# Shaping a minibinder for the ribonuclease P protein

The target is the ribonuclease P protein component from Bacteroidota: MPHTYPKAEKLKSKKLIDTLFIEGRSVKSFPLRMVYIETPLSTDAYMVQAGVSVSKRNFKLAVSRNRIKRLMRESYRLHKDLIDTKGTTFAMLILYTGQEEVPQAVLHKAMVKLIKRFNDATAPTTS

The starting binder has 73 residues: EPILPESQLPPDLLAMKQELNRLLDQLFEVFDKMDEGEPPSEELERQSRALVKQIFSREAAYKAEYYRQRGAQ

Here is the predicted structure of the unmutated complex.
């Protein structure tokens, strides 16, 4: 089954990204961290807008950061269907927090664990 | 050419994939401990780097053998 990550699902708004870092909550699964916030989105087509980020402090070469971002986007595209928003909408930024690159299989497993931790953190507490 | 699912792998490739999965499980036990502390201990970081190195090596070996068998002349 094909997995897509169209432009409408990508987090691009600077204001929303800034809000994420000020007010967002997070879950982690080394070498990944997700910062997220429940927020209205500019489109009705998707429940989530997500972006990826790689630290310039940890990876000085732009080519290295772009390679890691590409692998993160691929992993997100393959596993985003596991995200359970509980009927609401979210903005997310997925951060690579490791100091070294990891094998693709590790990145995929970390992504799956990260999403499961998001789902657990946003589980309803009321009936 | 489609990638074979695990259920269709020949026994030698399956064994290689299963060992990779075992190392992944071990690594993520270490990562879970790293997630509990800030900063992670130097010992946990060393353990994780050693496992990551093994996984890089075994992933490369698995891919080389997979495509050797699938693309054999």
């Amino acid at each position: 089954m094909p997995h897509t990550y169209p432009k409408a699902e990508k987090l691009k708004s600077k204001k929303l990204i800034d809000t994420l870092f000020i007010e967002g909550r997070s879950v982690k699964s080394f070498p990944l961290r997700m910062v997220y916030i429940e927020t209205p989105l500019s489109t009705d087509a998707y429940m989530v807008q997500a972006g990826v980020s790689v630290s310039k402090r940890n990876f000085k070469l732009a080519v290295s950061r772009n390679r890691i971002k590409r692998l993160m986007r691929e992993s997100y595209r393959l596993h985003k269907d596991l995200i359970d928003t509980k009927g609401t909408t979210f903005a997310m930024l997925i951060l690579y927090t490791g100091q070294e690159e990891v094998p693709q299989a590790v990145l995929h497993k970390a992504m799956v664990k990260l999403i499961k931790r998001f789902n657990d953190a946003t589980a309803p507490t009321t009936s | 050419e489609p990638i074979l699912p695990e259920s269709q792998l020949p026994p030698d490739l399956l064994a290689m994939k299963q060992e990779l999965n075992r190392l992944l499980d071990q690594l993520f036990e270490v990562f879970d401990k790293m997630d509990e502390g800030e900063p992670p201990s130097e010992e946990l970081e060393r353990q994780s780097r050693a496992l990551v190195k093994q996984i890089f090596s075994r992933e490369a070996a698995y891919k080389a053998e997979y495509y050797r068998q699938r693309g054999a002349q």

The site combines a hydrophobic patch on the target (Phe30, Pro31, Val102, Pro103, Val106) with a basic rim (Lys28, Lys109, Lys113, Arg117), and two binder helices lie against it. All structures and outcomes here are computed, and none is measured. Each trial mutates the template, the best binder so far.

## The hydrophobic centre

What does F31L do to the first helix? Predicted binding is far weaker. The binder's Phe31 rests on the target's Phe30, Pro31 and Val106, and with leucine no reliable complex emerges.

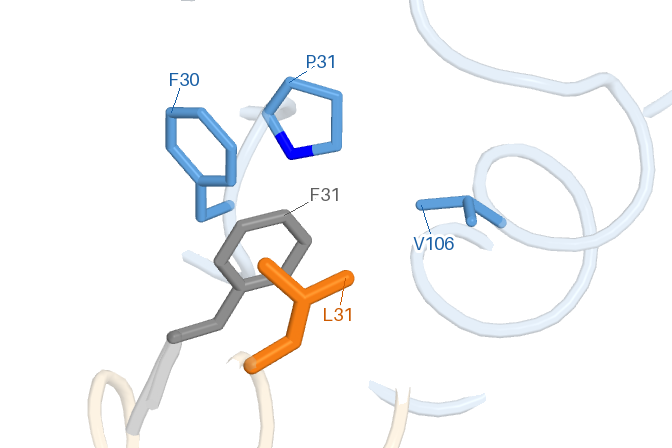
F31L beside target Phe30, Pro31 and Val106, with the old side chain gray, the new one orange and target residues blue. These views use one predicted model apiece and draw its polar contacts as dashes; a bond that most other predictions lack is treated as absent in the text.

How does F28M/M34V/E59V fare? Predicted affinity is much lower, and the binder's placement becomes uncertain. In the template, Phe28 lies along the target helix, Met34 touches target Phe30, and Glu59 hydrogen-bonds to target Ala105. No single mutation can be blamed.

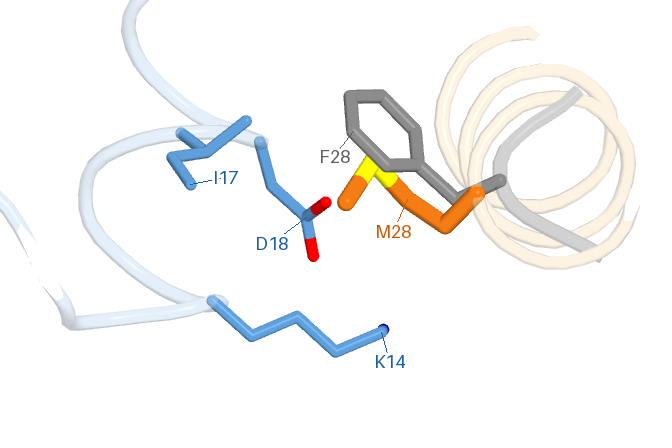
F28M near target Lys14, Ile17 and Asp18, with the old binder overlaid on the new pose.

What about F31I? It is expected to hurt. Isoleucine still meets the target's Phe30 but loses Pro31 and Val106, suggesting that a smaller aliphatic group cannot span this patch.

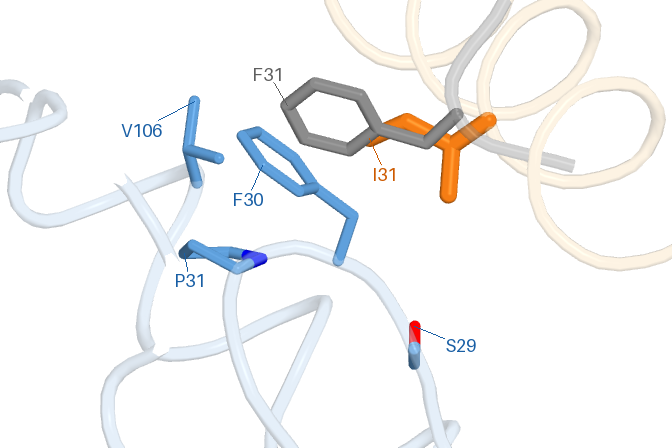
F31I with target Ser29, Phe30, Pro31 and Val106.

And F31Y? The modelled interaction gets stronger, and this becomes the template. Tyrosine keeps a ring against the target's Phe30 and Val106, though Pro31 drops away here. The position seems to prefer aromatics, but the contacts do not explain tyrosine's advantage.

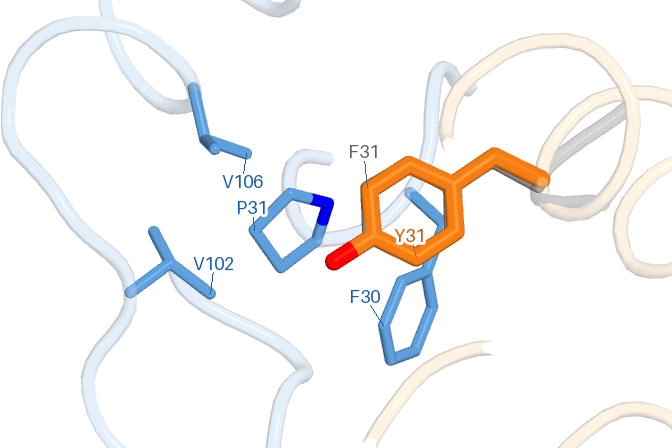
F31Y with target Phe30, Pro31, Val102 and Val106.

## The second helix

Does S57E matter? Predicted affinity is about the same. Neither serine nor glutamate makes lasting contact with the target, and the template keeps Ser57.

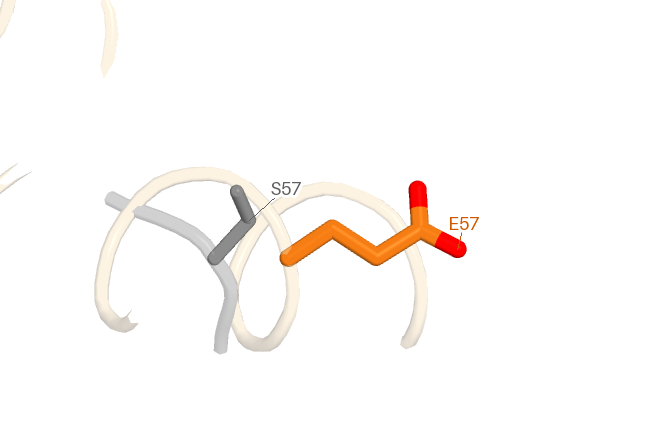
S57E, with no target residue close enough to draw.

What follows from E59I? Predicted binding hardly changes, so Glu59 stays in the template. Isoleucine still touches the target's Pro103 but cannot hydrogen-bond to the backbone of Gln104 and Ala105. New contacts elsewhere, from binder Glu38 to target Arg33 and binder Arg49 to target Glu100, may compensate.

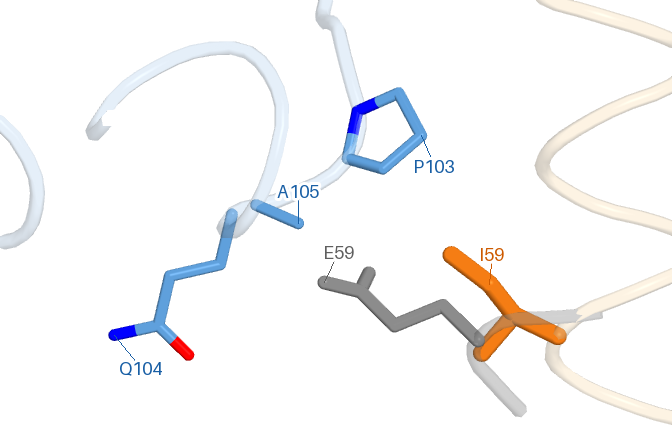
E59I with target Pro103, Gln104 and Ala105.

## The first helix and its adjoining loop

What happens with M34L/D35W/I55Y? The modelled interaction gets far weaker. Leucine loses the target's Phe30, and tyrosine keeps its Pro103 but loses Val106. Tryptophan spreads over the target's surface but gives up aspartate's salt bridge to Arg117. The effects cannot be separated.

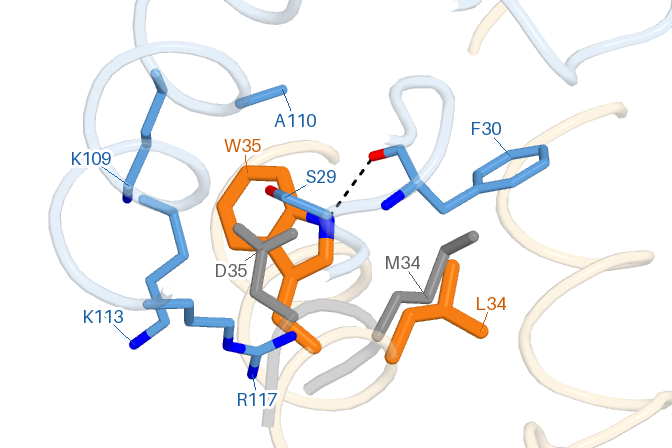
D35W and M34L near target Phe30, Lys113 and Arg117, with the old binder overlaid on the new pose.

How is L27F received? Predicted affinity is much lower, with no dependable binding geometry. The binder's Leu27 sits against target Val106, perhaps in a space too tight for a ring.

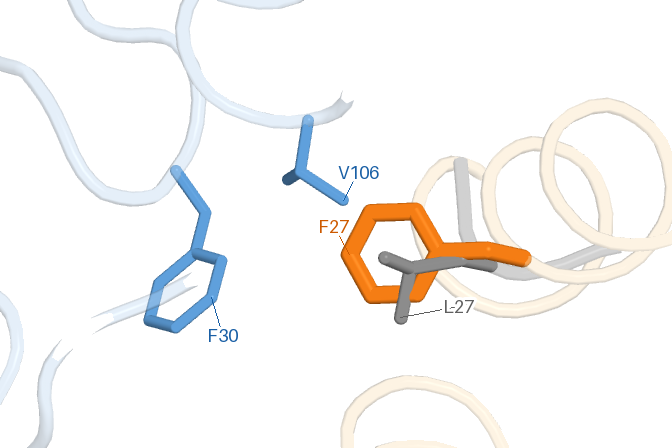
L27F with target Phe30 and Val106.

What does G37Q do in the loop? It is expected to help, and joins the template. Glycine has no stable contact, and glutamine only grazes target Lys28. Binder Glu38 gains a salt bridge to target Arg33, and binder Arg49 meets target Glu100. Both contacts also appear with E59I, so they may not explain the gain.

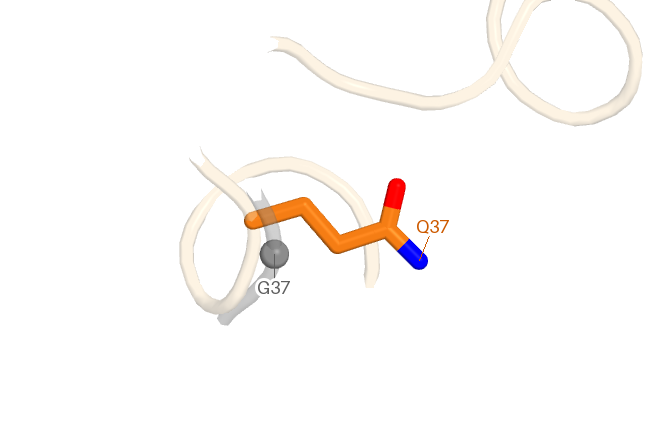
G37Q, with no target residue close enough to draw.

What is the effect of D35F? Predicted binding is about level, and the template keeps Asp35. Aspartate hydrogen-bonds with the target's Lys28 and Phe30 and pairs with its Arg117, whereas phenylalanine holds no steady contact. Gains elsewhere, including a hydrogen bond from binder Glu59 to target Gln104, might offset the loss.

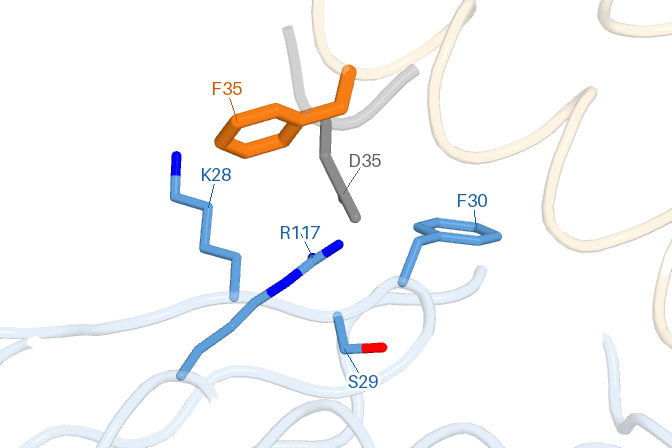
D35F with target Lys28, Ser29, Phe30 and Arg117.

## Across both helices

How does V52L compare? Predicted binding is weaker. Both side chains touch target Val102, but binder Leu24 and Tyr31 lose target Val106, and binder Ile55 loses target Pro103. The longer leucine may nudge the helices off the patch.

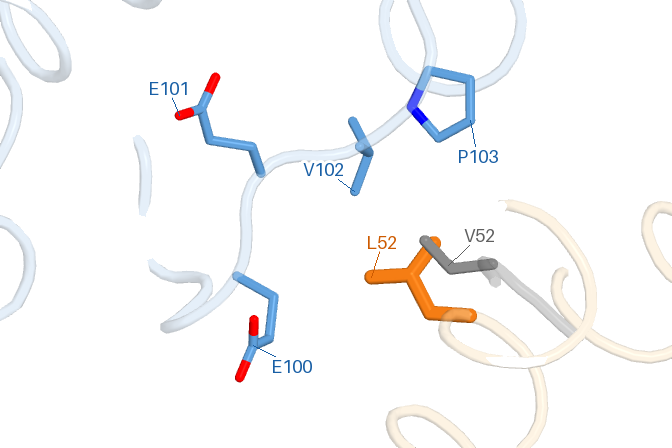
V52L with target Glu100, Glu101, Val102 and Pro103.

What comes of L20I/L24I/E45Y? Predicted affinity is higher, and all three enter the template. Binder position 20 stays out of contact, while Ile24 keeps the target's Val106 and loses Ala105. Unlike glutamate, the binder's Tyr45 reaches target Phe30 and Gln99, but this trial cannot assign credit to one mutation.

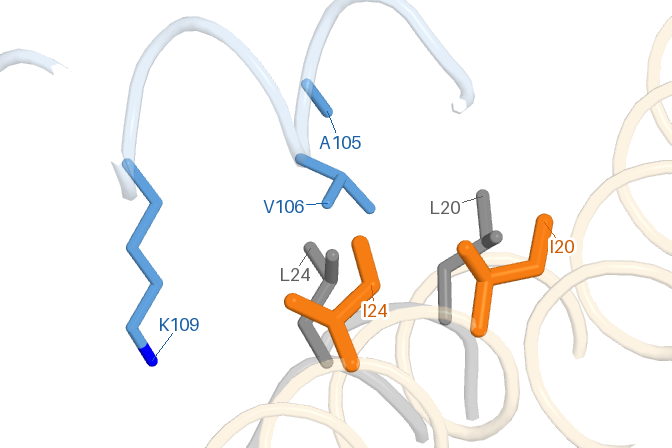
L24I and L20I with target Ala105, Val106 and Lys109.

Where does D35P lead? The modelled interaction gets weaker. Of aspartate's contacts, only the backbone hydrogen bond to target Lys28 survives, and binder Glu38 loses its salt bridge to that lysine. Proline may also distort the end of the helix.

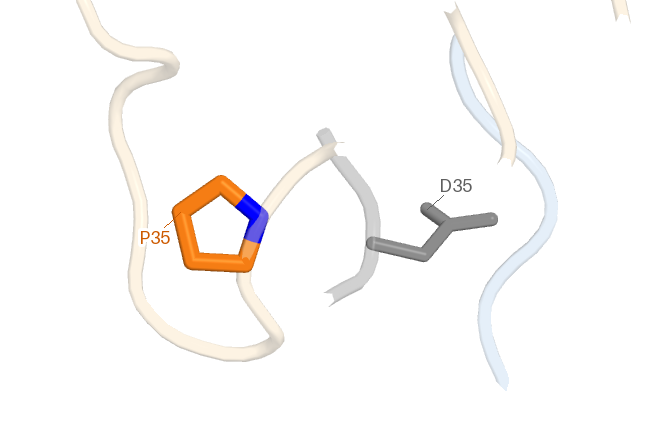
D35P, with the old binder overlaid on the new pose and no target residue close enough to draw.

Does Y62F make a difference? Predicted affinity barely moves, so the template retains Tyr62. With or without its hydroxyl, the ring has no persistent partner on the target.

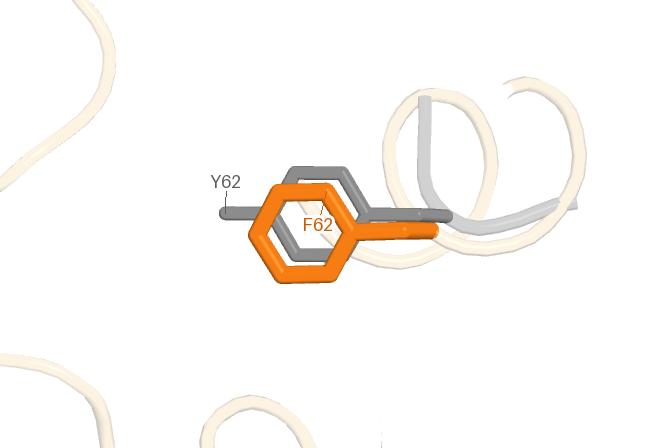
Y62F, with no target residue close enough to draw.

What about M34S/F56I/E59L? Together they are expected to hurt greatly. Serine loses target Phe30, and isoleucine keeps target Pro103 but loses Glu101 and Val102. Leucine rests on that same Pro103, which glutamate only brushes. Reduced hydrophobic coverage is a plausible cause, though no mutation is isolated.

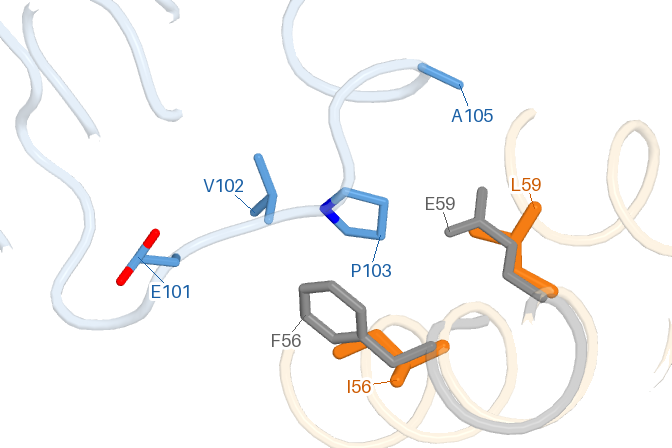
F56I and E59L with target Glu101, Val102, Pro103 and Ala105.

How does D35A turn out? Predicted affinity is lower. Alanine merely skims target Lys28, without aspartate's hydrogen bonds or salt bridge. Phenylalanine loses those too at no clear cost, so their loss is at most a partial explanation.

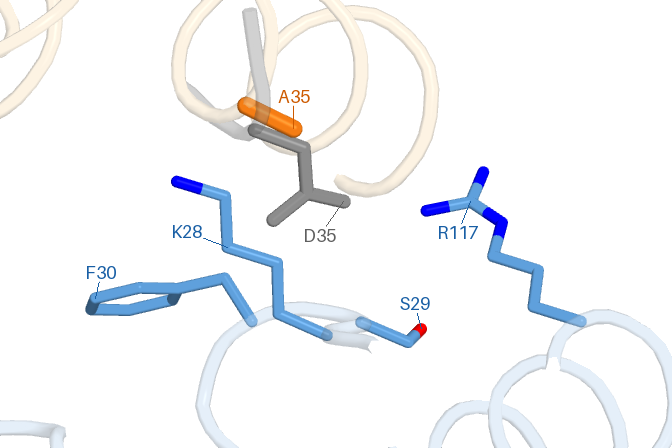
D35A with target Lys28, Ser29, Phe30 and Arg117.

What does F56R bring? The modelled interaction is much the same, and Phe56 remains in the template. The ring covers the target's Glu101, Val102 and Pro103. Arginine keeps Pro103 and hydrogen-bonds to the Glu101 backbone, apparently an even trade.

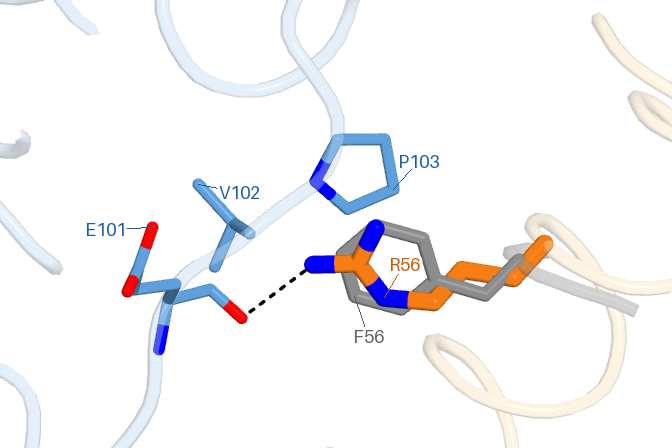
F56R with target Glu101, Val102 and Pro103.

And Y45R? Predicted binding is essentially unchanged, and the template keeps Tyr45. Arginine gives up the contacts with target Phe30 and Gln99, which cautions against crediting them for the earlier three-mutation gain.

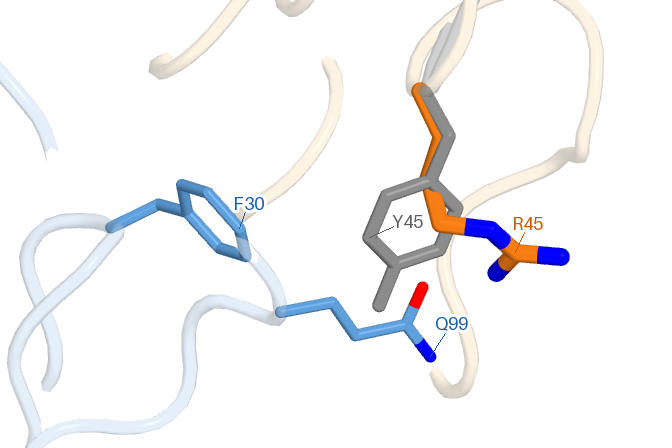
Y45R with target Phe30 and Gln99.

## The whole interface

The best design carries L20I/L24I/F31Y/G37Q/E45Y, and its predicted binding is far stronger than the starting binder's: EPILPESQLPPDLLAMKQEINRLIDQLFEVYDKMDEQEPPSEELYRQSRALVKQIFSREAAYKAEYYRQRGAQ

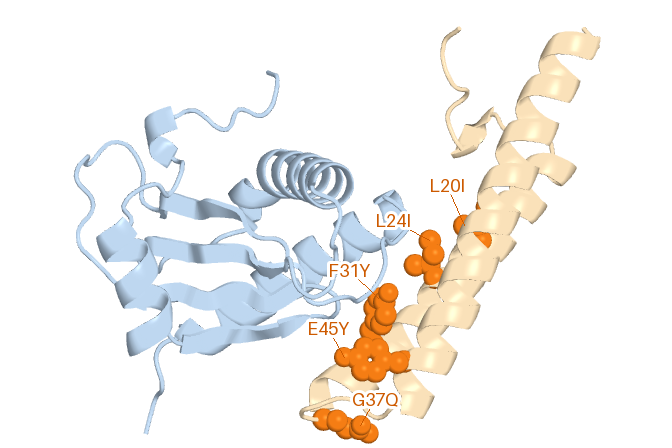
The final complex, with the target pale blue, the binder pale orange and side chains that differ from the start as orange spheres.

The predictions favor an aromatic residue at binder position 31, preferably tyrosine, over the target's Phe30, Pro31 and Val106. Nearby, they favor the binder's compact Leu27 and Val52. Binder Ile24, Phe28, Met34 and Ile55 complete the hydrophobic face, though none is tested alone.

Around that face, the binder's acidic Asp25, Asp32, Asp35 and Glu38 meet the basic rim. Only Asp35 is varied, and no replacement improves on it. Glutamine is favored over glycine at binder position 37, while positions 45, 56, 57, 59 and 62 each tolerate the single substitution tried.

In the binder, the predictions argue against leucine or isoleucine at 31, extra bulk at 27 or 52, alanine or proline at 35, and replacing several hydrophobic contact residues at once.